Side-chain swaps in a minibinder against ADP-ribosylation factor-like protein 2

The surface covered on ADP-ribosylation factor-like protein 2 ran from the hydrophobic face of its N-terminal helix, across neighbouring loops with exposed backbone, to its C-terminal helix and tail. A 92-residue minibinder lay against it, mainly through its third and fourth helices. All structures and binding effects described here were estimated by computation, and experiments would be needed to confirm them.

Target sequence: MGLLTILKKMKQKEKEMRLLMLGLDNAGKTTILKKFNGEDISVISPTLGFNIKTLEHRGFKLNMWDVGGQKSLRSYWRNYFESTDGLIWVVDSADRRRLQDCKDELHTLLLEERLSGATLLVFANKQDLPGALTAEDIKEILELDLIKTHHWRIIPCSAVTGENLLLGIDWILDDIAARIFTLD

Starting binder: SNEEIYKVLKKGADKMEEIFEEKGLLEKYKENFKELNELIEKFKKMIDDGADDDDIEKVLIEISRKIIRLLGIFRVQTPEGYKKYAKEILLQ

Backbone model:
């Protein structure tokens, strides 16, 4: 019995992917959660401003943690890093004024050792709005090409219309699974 | 058997640590390996103490998550040849 067999067996028994959804306030995280028909789980504390949704997709139980993005709450993000398989970073593509803060927070976040090895999905959200920057513009402004510590992808999306939300979720699940399941 | 599983986990972790050192990655990620090795030894102690099967399974899941995370780190840091080295770790 080899290590691959053990890992596949344990991943199948767990059937859980832990996805942490972060981003500045008003990026659309809660709207994304509402688009997914999942089981609501009571939050631990209203003062932390976070929501948990459980979603079943492709035979996996996806635990999505939406943590408050207001500046005063960002220091609490690290409480959720330890068991995260994937990080979803949600960007308001129509709010150019905050993209520098968005960039700074993301790059600081990725320095966290507790997030080492997590897959990064960037949602360039609010593509339904006039004036929304393209995913390529967001990639350039956030300097995503400088990220060498995490496998990442940016996907333009709209939480309001649902466009490309499942495409993003499928990608991050595929990337997490690719660590062991495509080595045959 | 759980004892065979322990041997496989220990051998895999040791091999992975060797590869990280050869690639110059060990110092940056040595805390990840420390945590993994501590979990593997906790698994061994639980087997020796006759711990409940459900508790043993939870620790195995945690060990598996740590190993998969380290593989994800390696894939990002060394994309050329990842598949070959991952097979050396995983398919013994």

Each variant was built on and compared with the reference, meaning the best design up to that point.

Swapping binder Val8 to Ile left predicted binding about unchanged. In the first helix, valine rested against target Gly2, Leu3 and Ile6. Isoleucine kept these neighbours and also reached target Met1, but the extra reach brought no clear benefit, and valine stayed.

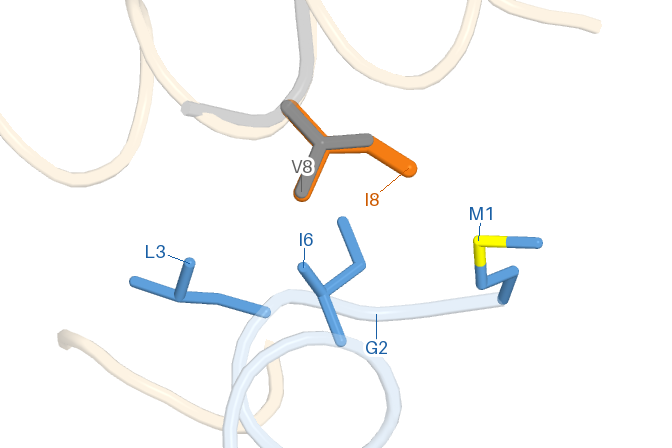
Binder Val8 to Ile, with the old side chain in gray, the new one in orange, and target Met1, Gly2, Leu3 and Ile6 in blue. Here and below, any dashes link polar atoms that lie close in one sampled model; the text follows the consensus of the predictions, so the two can differ.

With binder Arg69 to Met, in the third helix, predicted binding was reduced. Arginine had hydrogen-bonded to the backbone of target Glu82, Thr84, Arg114 and Ser116, whereas methionine only grazed target Glu113, Ser116 and Gly117. Nearby, binder Arg65 lost its salt bridge to target Asp85. These loops probably favored a long side chain able to donate hydrogen bonds to backbone carbonyls, which methionine cannot do. Arginine was retained.

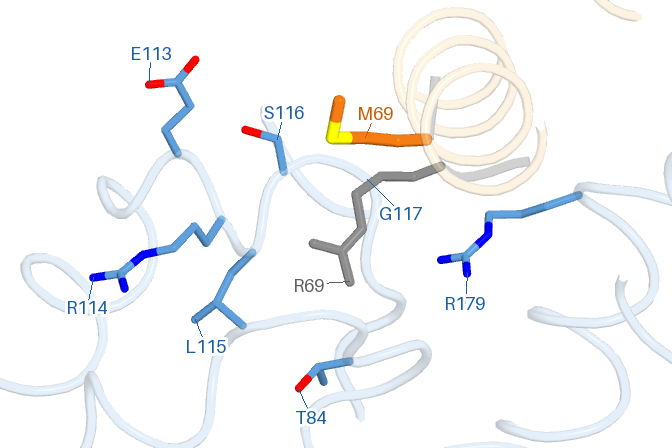
Binder Arg69 to Met near target Thr84, Glu113, Arg114, Ser116 and Gly117.

A variant combining binder Leu60 to Gln, Ile67 to Val and Leu71 to Gln, all in the third helix, was predicted to bind more weakly and was dropped. Gln60 preserved the contact with target Met10, and Gln71 replaced a marginal contact with a hydrogen bond to the backbone of target Arg179. The shorter Val67 still met target Leu7 but lost Leu3. Poorer hydrophobic cover of the target's N-terminal helix was a plausible cause, although no single swap could be blamed.

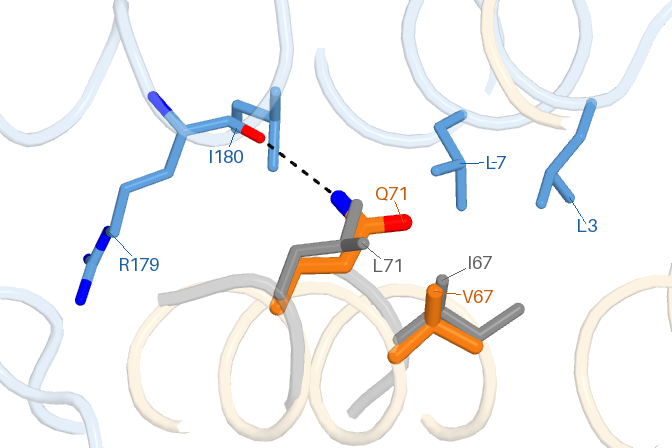
Binder Leu71 to Gln and Ile67 to Val with target Leu3, Leu7, Arg179 and Ile180.

Binder Gln77 to Phe was predicted to boost binding, and this variant became the reference. At the end of the third helix, a hydrogen bond to the backbone of target Lys148 gave way to ring packing against target Thr149. Binder Tyr82 also settled against target Arg179. The added packing apparently outweighed the polar contacts surrendered, including those from binder Arg65 to target Ser83 and Asp85.

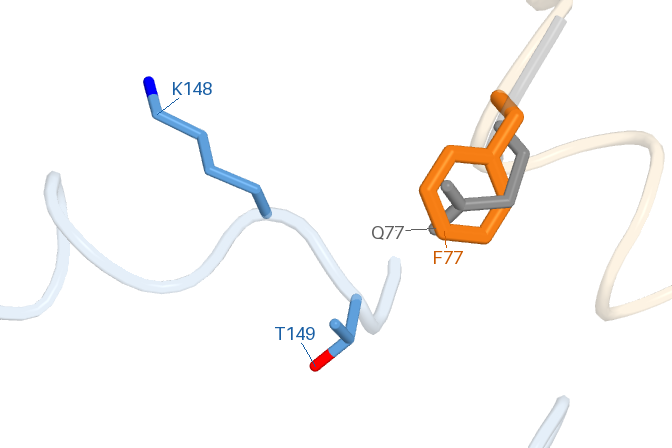
Binder Gln77 to Phe beside target Lys148 and Thr149.

At the same binder position, Phe77 to Glu greatly reduced predicted binding. Glutamate found no lasting partner in place of target Thr149, and binder Tyr82 lost its packing against target Arg179. Glutamine and phenylalanine had each engaged this loop, whereas the carboxylate may have carried the cost of a charge near the interface with nothing in return. Phe77 stayed.

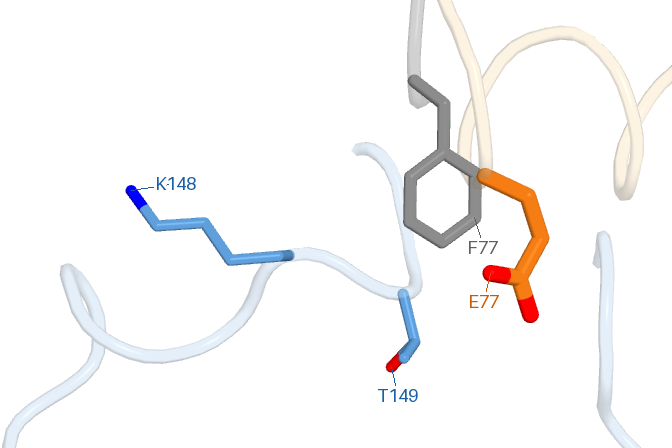
Binder Phe77 to Glu beside target Lys148 and Thr149.

Predicted binding was essentially unchanged by binder Ile61 to Met. This third-helix position lay against target Met10 with either residue, and the longer methionine also touched target Lys13. The site seemed to accept both hydrophobic shapes, and the reference remained as it was.

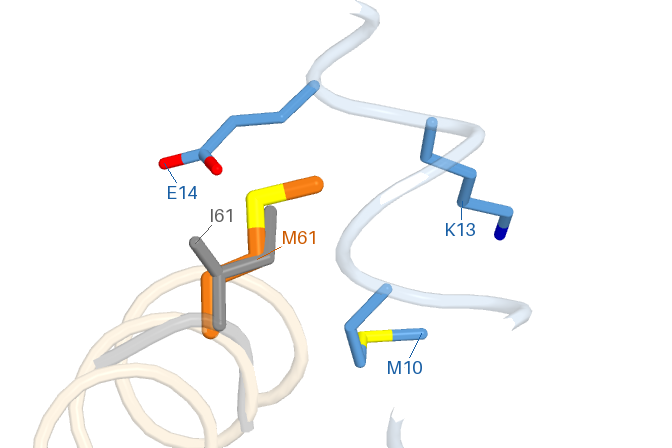
Binder Ile61 to Met with target Met10, Lys13 and Glu14.

When binder Ile61 to Met came together with Glu62 to Gln and Val76 to Ala, predicted binding improved, and all three swaps entered the reference. Met61 added target Glu14 to the existing Met10 contact, while position 62 had no persistent partner before or after. Val76 had met target Thr149 and His150, whereas Ala76 met His150 and His151. Binder Pro79 also reached target His151, though binder Phe77 left target Thr149. The smaller alanine may have let the helix end sit differently against this loop. Since Met61 alone had been neutral, the other swaps probably contributed, but their shares could not be separated.

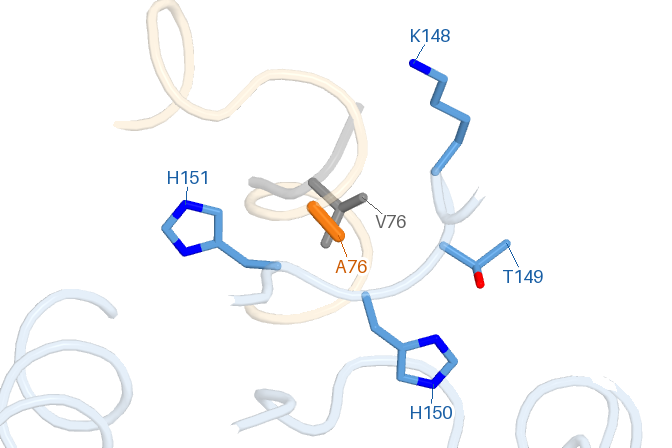
Binder Val76 to Ala along target Lys148, Thr149, His150 and His151.

Together, binder Leu60 to Tyr, Gly72 to Tyr and Arg75 to Leu were predicted to diminish binding sharply, and the variant was discarded. In the reference, Leu60 lay on target Met10, Gly72 skimmed target Gly117 and Arg179, and Arg75 formed a salt bridge with target Asp175. The variant could not be placed reliably on the target, so its contacts were unknown. Crowding by the new rings and removal of the charge pair were both possible causes.

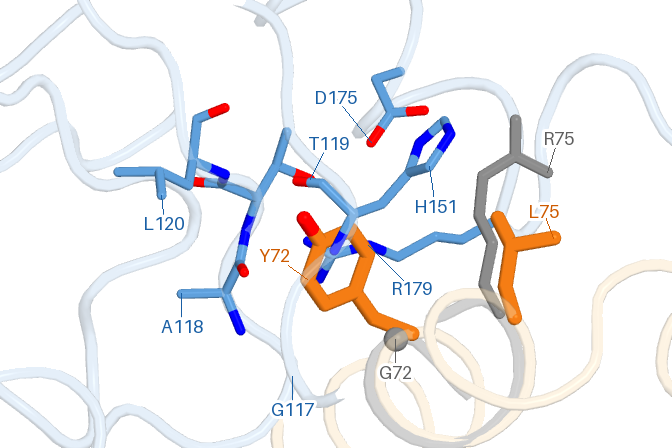
Binder Gly72 to Tyr and Arg75 to Leu, overlaid on the reference pose, near target Gly117, His151, Asp175 and Arg179.

The variant carrying binder Ile73 to Leu was predicted to bind more weakly. Both isomers sat against target Ser116 and Gly117, so the local contacts did not explain the difference. Farther back along the third helix, binder Lys66 lost its salt bridge to target Glu82, perhaps reflecting a small shift in fit. Isoleucine was kept.

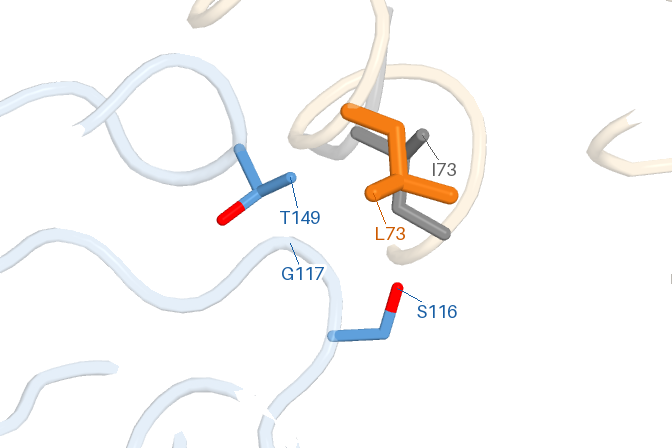
Binder Ile73 to Leu near target Ser116, Gly117 and Thr149.

Combining binder Arg69 to Asn, Ala86 to Ile and Lys87 to Met strongly reduced predicted binding, and none was kept. No dependable bound arrangement emerged. In the reference, Arg69 made its backbone hydrogen bonds, now also including target Phe81, while in the fourth helix Ala86 rested on target Leu183 and Lys87 just brushed it. Asparagine can donate hydrogen bonds but was probably too short to bridge the loops, although the accompanying swaps could also have done harm.

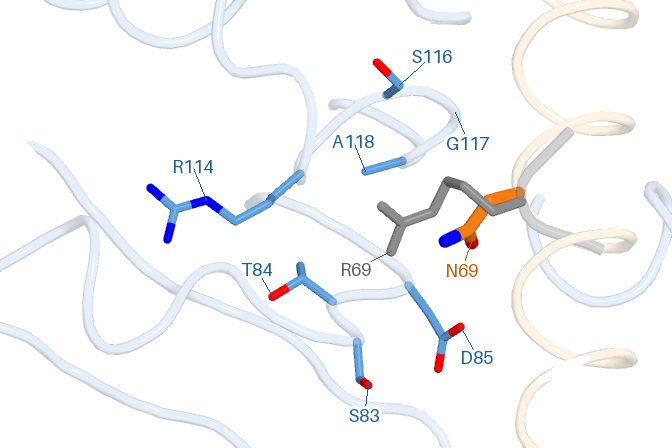
Binder Arg69 to Asn among target Ser83, Thr84, Asp85, Arg114, Ser116 and Gly117.

Binder Lys83 to Trp, in the fourth helix, gave a variant predicted to bind much more weakly. Lysine had lain against target Leu183, but tryptophan met target Thr182 instead. Binder Ala86 also lost target Leu183, and binder Pro79 lost target His151. The bulky indole likely disturbed the seating of this helix where a slender, flexible chain had fitted. Lys83 remained.

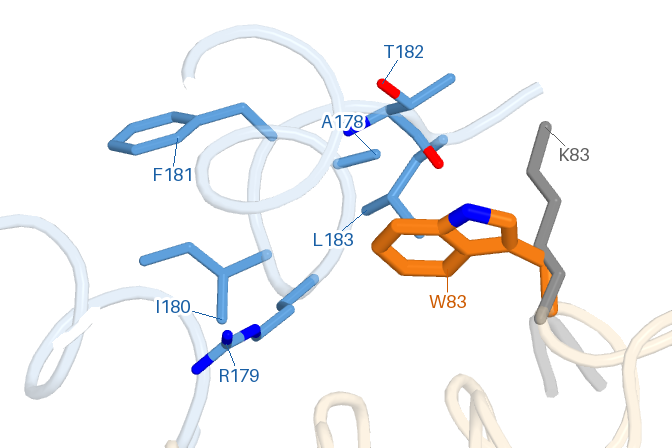
Binder Lys83 to Trp beside the target segment from Ala178 to Leu183.

Predicted binding was greatly reduced by the combination of binder Arg69 to Leu, Leu71 to Met and Ile73 to Gln, so the reference stood. The variant's position on the target was too uncertain to assign contacts. Leucine could not have supplied arginine's hydrogen bonds, and glutamine put a polar group where isoleucine had covered target Ser116 and Gly117. Leu71 had made only glancing contacts, but any of the swaps might have contributed.

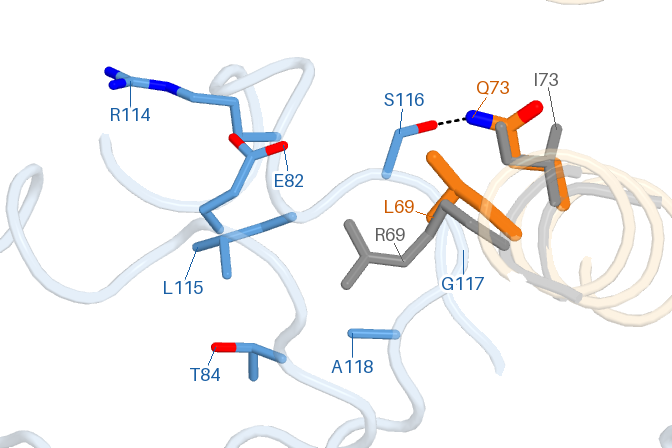
Binder Arg69 to Leu and Ile73 to Gln with target Glu82, Thr84, Arg114, Ser116 and Gly117.

Swapping binder Ser64 to Tyr was predicted to diminish binding. Serine had touched target Met10, and tyrosine extended to target Leu7 and Lys11 as well. Binder Leu90 gained target Leu183, yet binder Ile67 lost target Leu3. The ring may have pushed the third helix out of its close fit, so that broader contact made a poorer interface. Serine stayed.

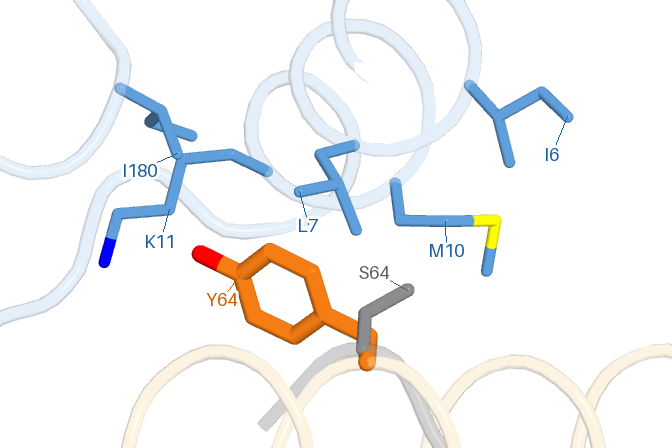
Binder Ser64 to Tyr near target Ile6, Leu7, Met10, Lys11 and Ile180.

A variant with binder Ile5 to Val, Leu71 to Pro and Ala86 to Gln was predicted to bind far more weakly and was set aside. It yielded no trustworthy model of the complex. Proline lacks a backbone amide hydrogen and may have distorted the third helix. Shortening Ile5 beside target Ile6, or placing a larger polar residue against target Leu183, could also have mattered.

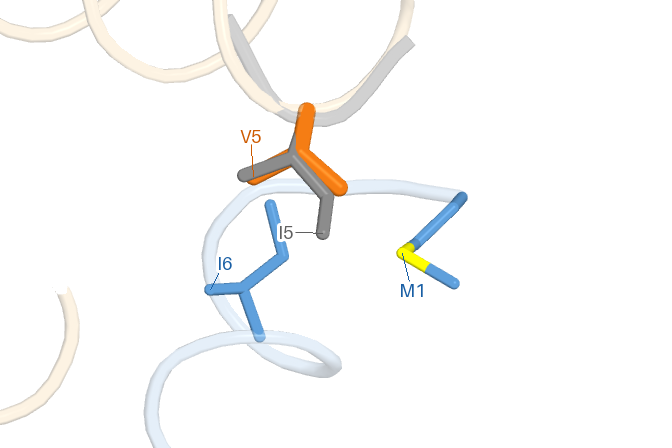
Binder Ile5 to Val beside target Met1 and Ile6.

With binder Asn32 to Arg, in the second helix, predicted binding improved, and the swap was kept. Asparagine had scarcely reached target Glu113. Arginine lay against that residue, hydrogen-bonded to its backbone and formed salt bridges with both it and target Glu82. Binder Tyr29 also gained target Ser116, and binder Leu60 gained target Ile6. Length and positive charge together probably let arginine engage this acidic patch.

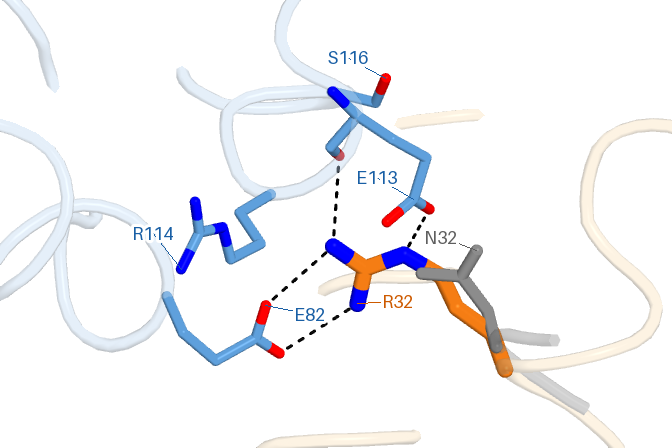
Binder Asn32 to Arg with target Glu82, Glu113, Arg114 and Ser116.

This variant was the best design overall and was predicted to bind much more tightly than the starting binder. It carried Asn32 to Arg, Ile61 to Met, Glu62 to Gln, Val76 to Ala and Gln77 to Phe.

Final binder: SNEEIYKVLKKGADKMEEIFEEKGLLEKYKERFKELNELIEKFKKMIDDGADDDDIEKVLMQISRKIIRLLGIFRAFTPEGYKKYAKEILLQ

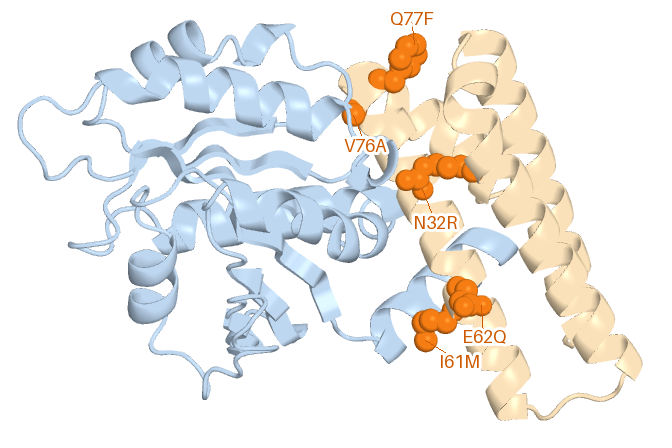
The final complex, with the target in pale blue, the binder in pale orange and the side chains that differ from the start as orange spheres.

Along the target's N-terminal helix, the predictions favored hydrophobic cover from binder positions 5, 8, 60, 61, 67, 68, 90 and 91, with a small residue at 64. At the central loops they favored binder Arg69 for backbone hydrogen bonds, Ile73 for packing and Arg32 for the acidic patch. Salt bridges from binder Glu57, Arg65, Lys66 and Arg75 accompanied these contacts. Toward the target's C-terminal side, the preferred binder had Ala76, introduced alongside Met61 and Gln62, and Phe77, although that ring's direct contact did not persist. Binder Tyr82, Lys83 and Ala86 gathered around target Leu183.

The predictions argued against replacing binder Arg69, and against large rings at 64 or 83, leucine at 73 and glutamate at 77. Proline within the third helix, bulk at 72 and loss of Arg75 were also suspect, though each was seen only alongside other swaps.